Designing an antibody Fv against a bacterial response regulatory domain

Our target is a bacterial protein containing a response regulatory domain. The site is a largely helical surface with adjoining loops, where leucines and methionines lie among polar and charged residues.

Here is the target sequence: MEKALSTGIERILFVDDEMLLVTLGKQMLEPLGYEVTTRTSSIEALELFKAHPNRFDLVMTDMTMPNLPGDELALKIAEIRPGIPVILCTGFSHKITEEKAKEMGINAFLLKPILKGVMAETVRRVLDEKD

And here is the starting antibody Fv: VH: EVQLVESGGGLVQPGGSLRLSCAASGYTIDYYFTNWVRQAPGKGLEWVGDIVPFEDKTNYNQNFKDRFTISRDKSKNTAYLQMNSLRAEDTAVYYCARLNIDESFSLRLDYWGQGTLVTVSS VL: DIQMTQSPSSLSASVGDRVTITCRASESVKYYGFDVLNWFQQKPGKAPKLLIYSASNLQSGVPSRFSGSGSGTDFTLTISSLQPEDFATYYCHQFMFPSGAFGQGTKVEIK

In silico complex, binder last:
Amino acid sequence: MEKALSTGIERILFVDDEMLLVTLGKQMLEPLGYEVTTRTSSIEALELFKAHPNRFDLVMTDMTMPNLPGDELALKIAEIRPGIPVILCTGFSHKITEEKAKEMGINAFLLKPILKGVMAETVRRVLDEKD
Amino acid sequence: EVQLVESGGGLVQPGGSLRLSCAASGYTIDYYFTNWVRQAPGKGLEWVGDIVPFEDKTNYNQNFKDRFTISRDKSKNTAYLQMNSLRAEDTAVYYCARLNIDESFSLRLDYWGQGTLVTVSS
Amino acid sequence: DIQMTQSPSSLSASVGDRVTITCRASESVKYYGFDVLNWFQQKPGKAPKLLIYSASNLQSGVPSRFSGSGSGTDFTLTISSLQPEDFATYYCHQFMFPSGAFGQGTKVEIK
Repeated sequence: MEKALSTGIERILFVDDEMLLVTLGKQMLEPLGYEVTTRTSSIEALELFKAHPNRFDLVMTDMTMPNLPGDELALKIAEIRPGIPVILCTGFSHKITEEKAKEMGINAFLLKPILKGVMAETVRRVLDEKD
Repeated sequence: EVQLVESGGGLVQPGGSLRLSCAASGYTIDYYFTNWVRQAPGKGLEWVGDIVPFEDKTNYNQNFKDRFTISRDKSKNTAYLQMNSLRAEDTAVYYCARLNIDESFSLRLDYWGQGTLVTVSS
Repeated sequence: DIQMTQSPSSLSASVGDRVTITCRASESVKYYGFDVLNWFQQKPGKAPKLLIYSASNLQSGVPSRFSGSGSGTDFTLTISSLQPEDFATYYCHQFMFPSGAFGQGTKVEIK
């Protein structure tokens, strides 16, 4: 039996208002074994999380989204389930510092365009560090 | 082998309805956008619309004024184009095509069916 | 929606000629630094075939005499040495989600 890139079985909520990006995220992660639920609305993602606060092991969210930006979504999710890992995906990295993101419960950043290898390693690292 | 096969074309009167099928094999249709593209005799390609992966969301060319509906049945690995209130100008070969996206944002209509002819005439 | 305009609408050329087809988008088709612009070949009675994706990348199995160039709004398809099997209609295509559009096509006829 031969291993691919870093793999897992964890349940991921992937949020990005761009349909192409949620599609790409799911296409990259599910072959690695993860169970991926996608939402293109941060409000709908929050409603889903409120209804099922224990369904997910990781939240991956875009920063810039209408109505509820990803850093604010992360805060609201952390209020519901403290300690849940959050990865923030961004096209541009100067909005918040790494130190500020850590204070807000954001465990890592992925810069767009997201490369499969970088994403696989980051997801695995963040999930392993939660232990 | 990836294949797409359209079916359900034929002769229909103006004002009628027709449902086209796009049967996919060699891949899971739910993981990709499925596009419908048509070509009237002697004319160019015209994008009709698509259905997005994993969800029942659809996008349409504004020229079709809600007469066309795209759907998908995951259990049959098949997409559909429901055409209502058909007009003579809807006479065309209708293709379905798979949109592939990769991490470099290559958006490629990489596999196409053979097309199915819809003729709208009295 | 982004409109695509091809030029010329048709042309005649001899085997061995260099052929150039242009495509102009009404707005930039650049997404995260990548041009979402494709070129297709269509022969009579057949479905379109992808030649070039992302403006300049050659699709697998397509002869190297085909090449694409350009960025943003202005794009070119070049056939460096026209072959008898290259007579066809060529389309540019963009997919700036949620909508896509084809150019009107360029018919290439072999003298």

Numbering runs sequentially along each chain. We call binder residues heavy or light, and all others belong to the target. Every structure and outcome here is computed, and nothing has been measured.

At the start, heavy Phe33, Ile101 and Leu107 join light Tyr31 and Phe97 around target Leu20, while heavy Phe105 lies against target Leu21, Leu24 and Pro113. In each round a script makes an edit to the best design so far, which we call the template.

Round 1. We begin in CDR-H3 with heavy Ile101His, which ranks worse than the template. Isoleucine rests against target Leu20 and Leu24, whereas the histidine design cannot be placed with confidence, so we have no new contacts to read. A polar ring is plausibly a poor partner for these leucines, and we keep isoleucine.

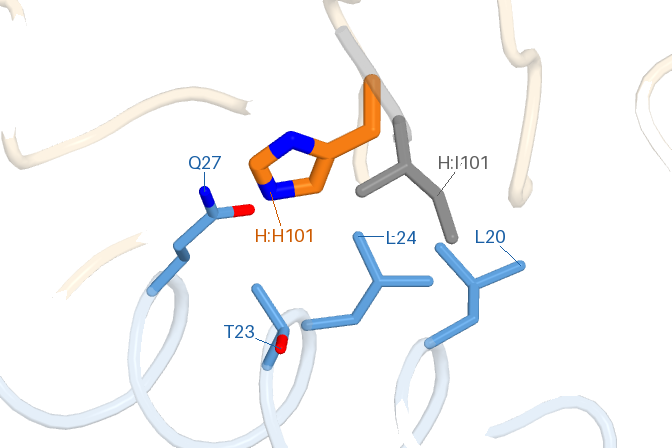
Heavy Ile101His is shown near target Leu20 and Leu24, with the old side chain gray, the new one orange and target residues blue. In every panel, a dashed line is a polar contact in that particular model; the text follows the consensus of the predictions, so the two can differ.

Round 2. Heavy Lys57Gly, in CDR-H2, also ranks worse. Lysine touches target Met19, probably through its long carbon chain, and the glycine version gives no reliable arrangement. Losing the side chain or loosening the loop could each be responsible. Lysine stays.

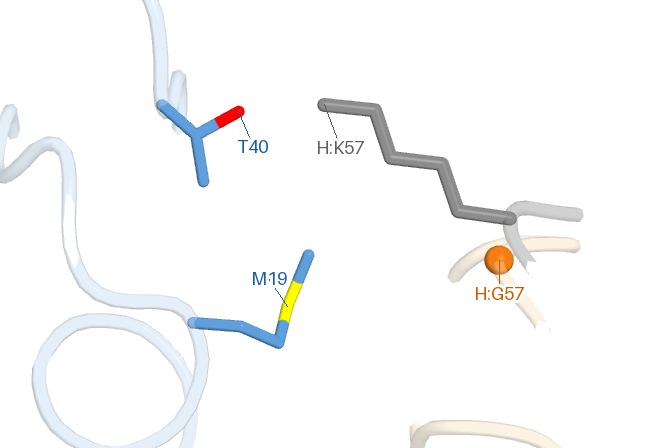
Heavy Lys57Gly appears with target Met19 and Thr40.

Round 3. Heavy Phe105Tyr, in CDR-H3, ranks far better and becomes the template. The ring keeps its contacts with target Leu21, Leu24 and Pro113, and the residue gains a hydrogen bond to the backbone of target Ile114. The likely advantage is that a hydroxyl finds a polar partner at the edge of a greasy patch without sacrificing the ring's fit.

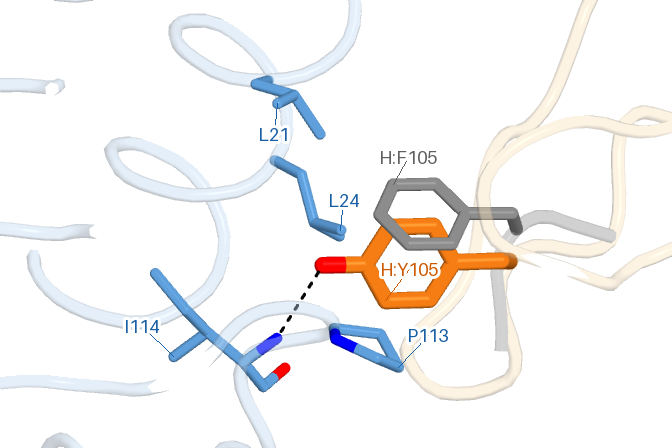
Heavy Phe105Tyr is drawn among target Leu21, Leu24, Pro113 and Ile114.

Round 4. With light Tyr31Ala, in CDR-L1, the design ranks far worse. In the template, this tyrosine hydrogen bonds to target Glu18 and lies against Glu18, Leu20 and Leu21. With alanine, the placement of the binder is uncertain. A methyl group presumably replaces neither the broad ring nor its hydroxyl, so tyrosine remains.

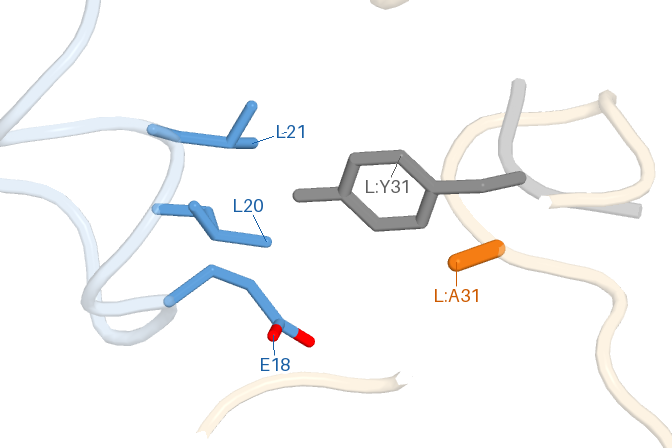
Light Tyr31Ala is shown beside target Glu18, Leu20 and Leu21.

Round 5. Heavy Phe54Tyr, in CDR-H2, ranks about level with the template. Phenylalanine meets target Thr23 and Lys26, while tyrosine keeps only Lys26, and heavy Tyr31 loses a hydrogen bond to target Glu30. Those contacts apparently matter little here, and the hydroxyl brings no evident benefit. We retain phenylalanine.

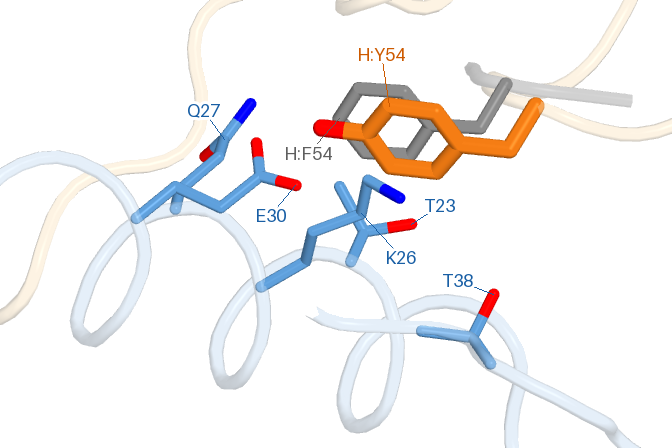
Heavy Phe54Tyr appears with target Thr23, Lys26, Gln27 and Glu30.

Round 6. Heavy Tyr105Met ranks worse. Methionine still reaches target Leu21, but gives up Leu24, Pro113 and the hydrogen bond to Ile114. Light Tyr31 also loses touch with target Leu21. A flexible hydrophobic chain seems unable to span the patch as the ring does, and the template stands.

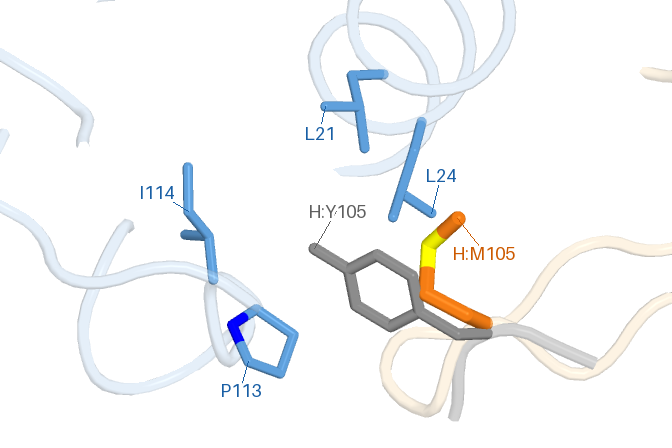
Heavy Tyr105Met is drawn with target Leu21, Leu24, Pro113 and Ile114.

Round 7. At the same position, heavy Tyr105Ile ranks worse too. Isoleucine only grazes target Leu21 and Leu24, without tyrosine's links to Pro113 and Ile114. Elsewhere, heavy Glu103 parts from target Lys116, light Tyr31 from Leu21, and light Phe34 from Pro113. We keep tyrosine, whose longer reach may help seat the neighbouring residues as well.

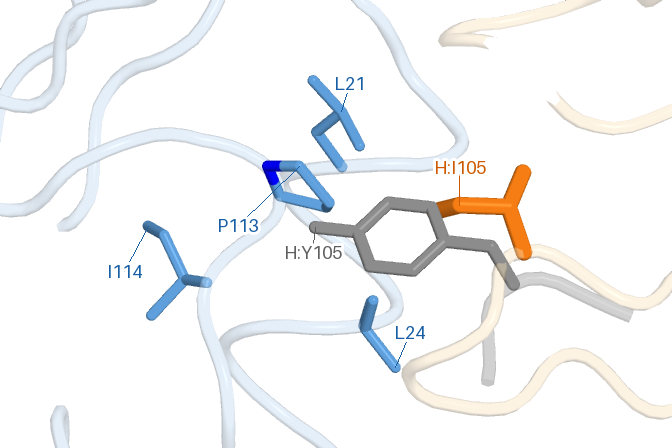
Target Leu21, Leu24, Pro113 and Ile114 accompany heavy Tyr105Ile.

Round 8. Heavy Phe33Lys, in CDR-H1, ranks far worse. Phenylalanine covers target Met19 and Leu20, and the lysine design yields no trustworthy model of the complex. Burying a positive charge against these nonpolar side chains would be costly, which may explain the drop. The edit is discarded.

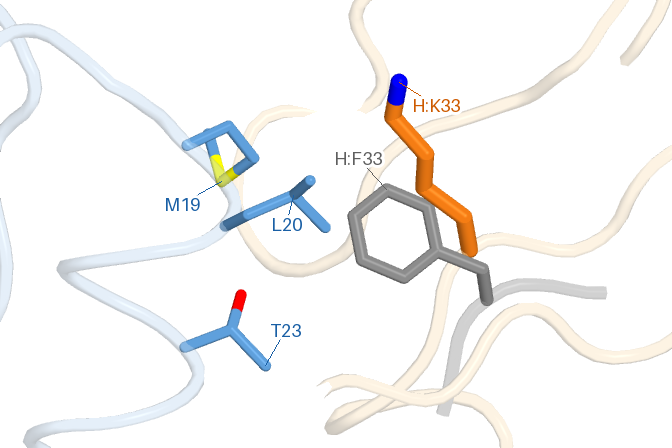
Heavy Phe33Lys is shown near target Met19, Leu20 and Thr23.

Round 9. Heavy Ile101Met leaves the ranking about where it is. Like isoleucine, methionine contacts target Leu20 and Leu24. Heavy Glu103 gains contact with target Leu115 and a hydrogen bond to the Lys116 backbone, while heavy Phe33 loses Met19 and heavy Tyr105 loses its bond to Ile114. These shifts may offset one another, and isoleucine stays in the template.

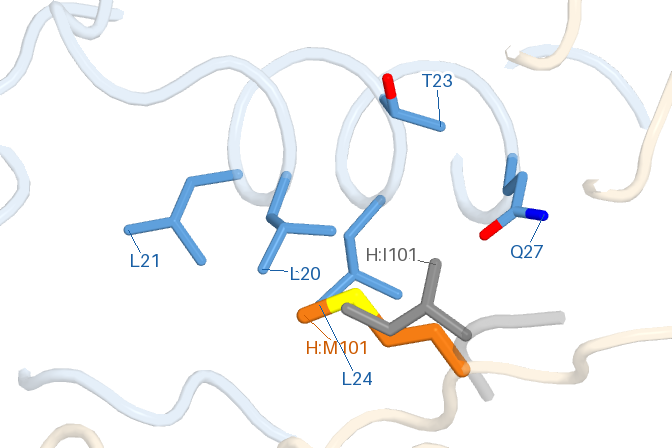
Heavy Ile101Met appears among target Leu20, Leu21, Thr23 and Leu24.

Round 10. Light Tyr31Met ranks worse. Methionine holds on to target Leu20, but loses Leu21 and Glu18, including the hydrogen bond. Meanwhile heavy Phe54 gains target Gln27 and heavy Phe33 loses Met19. Together with the alanine result, this suggests that hydrophobic bulk does only part of tyrosine's job, so we keep tyrosine.

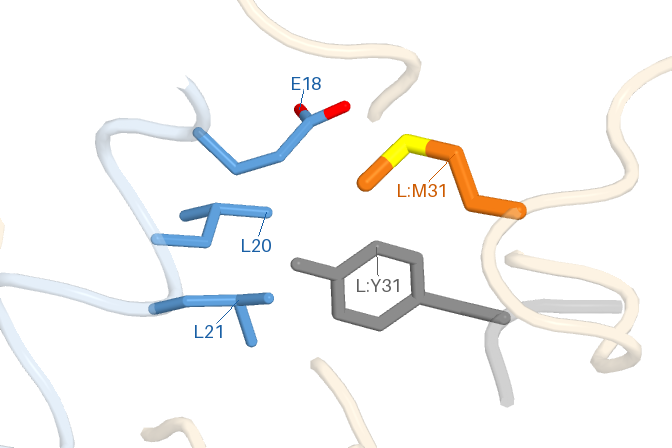
Light Tyr31Met is drawn beside target Glu18, Leu20 and Leu21.

Round 11. Next door in CDR-L1, light Tyr32His ranks better and gives us a new template. Histidine keeps tyrosine's contact and hydrogen bond with target Glu18, but lets go of Leu21 and of Lys112, to which tyrosine also hydrogen bonds. Heavy Glu103 trades packing against target Lys116 for a bond to its backbone and contact with Leu115. Heavy Phe33 loses target Met19, and heavy Ile101 loses Leu24. The smaller ring may let the loops settle differently, though the contacts alone do not explain the gain.

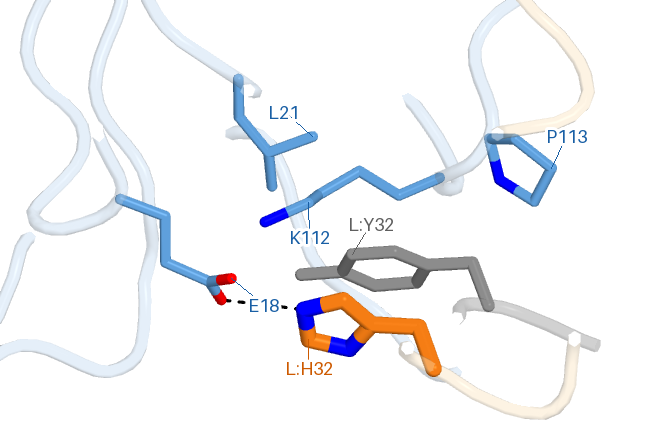
Light Tyr32His is shown with target Glu18, Leu21, Lys112 and Pro113.

Round 12. Heavy Phe33Tyr ranks worse than this template. Phenylalanine now touches just target Leu20, while tyrosine reaches Met19 as well, so lost contact cannot account for the result. Perhaps the hydroxyl is poorly accommodated in these nonpolar surroundings, in keeping with the lysine result. Phenylalanine remains.

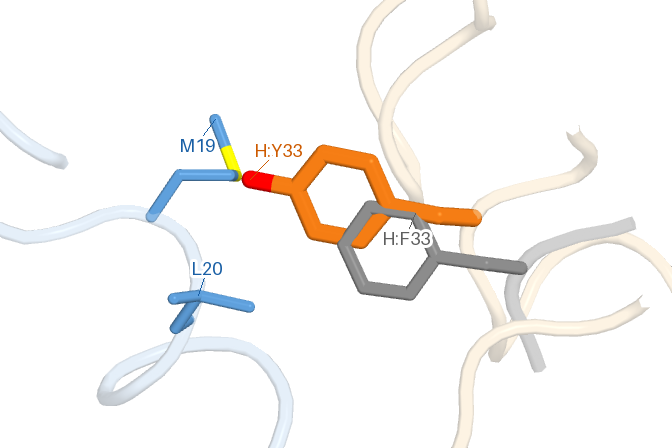
Heavy Phe33Tyr appears next to target Met19 and Leu20.

Round 13. In CDR-L3, light Phe97Tyr ranks about the same. The ring stays against target Leu20 but leaves Met19, while heavy Phe33 picks up target Met19 and Thr23. One chain may be compensating for the other. The edit is not carried forward.

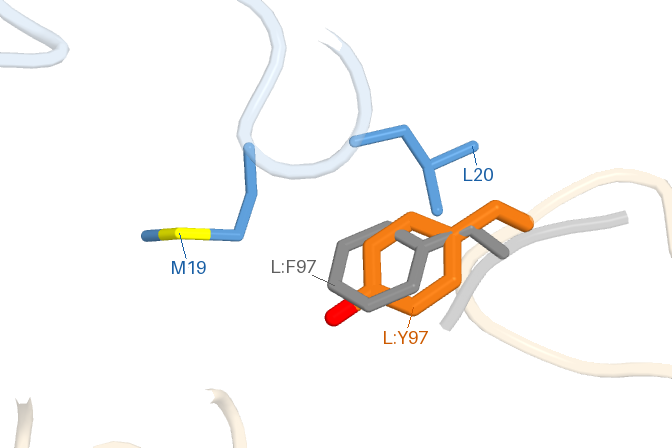
Light Phe97Tyr is drawn with target Met19 and Leu20.

Round 14. Heavy Ile101Leu makes little difference to the ranking. Isoleucine contacts target Leu20 in this template, leucine extends to Thr23 and Leu24 as well, and heavy Glu103 gains target Met28. The wider contact brings no clear advantage, so isoleucine stays. As with methionine, the position seems tolerant of nonpolar chains of similar size.

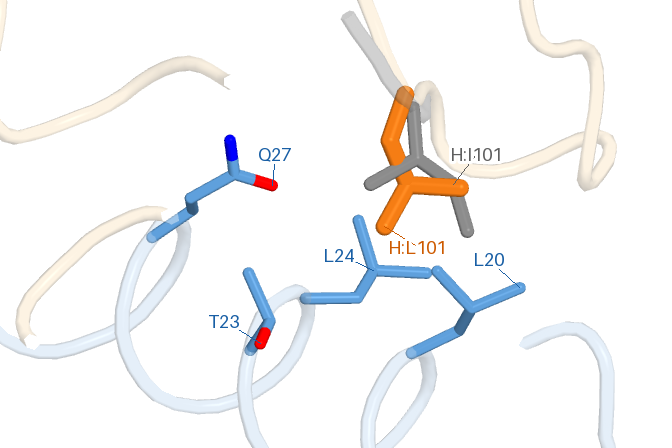
Heavy Ile101Leu is shown among target Leu20, Thr23, Leu24 and Gln27.

Round 15. Heavy Tyr105Phe, which restores the starting residue, ranks worse. Phenylalanine keeps target Leu21 and Pro113 but loses Leu24, while heavy Glu103 gains target Met28. Notice that tyrosine no longer shows its bond to target Ile114 in this template, yet is still preferred. That bond may therefore be only part of its value, with the seating of the ring also contributing. We keep tyrosine.

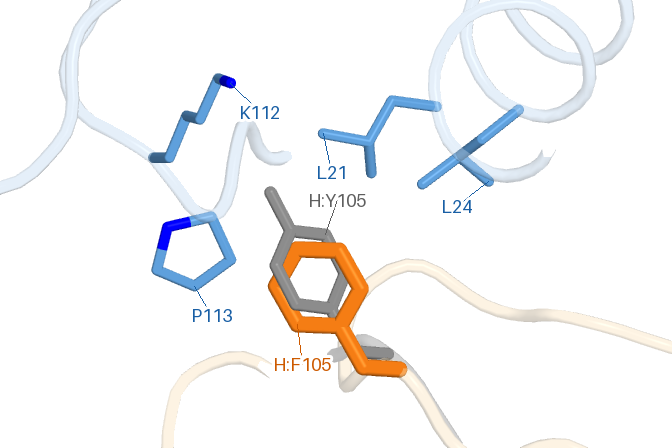
Heavy Tyr105Phe appears with target Leu21, Leu24, Lys112 and Pro113.

Our best design carries heavy Phe105Tyr and light Tyr32His. It ranks far better than the start, and its interface is predicted with moderate confidence.

Here is its sequence: VH: EVQLVESGGGLVQPGGSLRLSCAASGYTIDYYFTNWVRQAPGKGLEWVGDIVPFEDKTNYNQNFKDRFTISRDKSKNTAYLQMNSLRAEDTAVYYCARLNIDESYSLRLDYWGQGTLVTVSS VL: DIQMTQSPSSLSASVGDRVTITCRASESVKYHGFDVLNWFQQKPGKAPKLLIYSASNLQSGVPSRFSGSGSGTDFTLTISSLQPEDFATYYCHQFMFPSGAFGQGTKVEIK

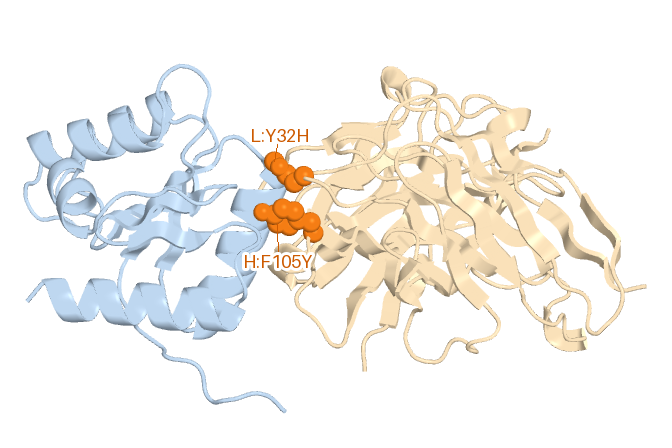
The final complex shows the target in pale blue and the binder in pale orange, with heavy Tyr105 and light His32 as orange spheres.

So what does this target want from a binder? The predictions favor tyrosine at heavy 105, spanning target Leu21, Leu24 and Pro113, over phenylalanine, methionine or isoleucine. They favor tyrosine at light 31, joining target Glu18 to the nearby leucines, and histidine at light 32, which also bonds to Glu18. Around target Leu20 they favor nonpolar cover, with phenylalanine at heavy 33 and isoleucine, leucine or methionine at heavy 101. Heavy 54 and light 97 accept either phenylalanine or tyrosine.

The same predictions advise against lysine or tyrosine at heavy 33, histidine at heavy 101, removing the ring at light 31, and cutting heavy Lys57 down to glycine. Overall, they favor covering the leucine patch with nonpolar surface and placing hydrogen-bonding groups at its edge, where the target offers them partners.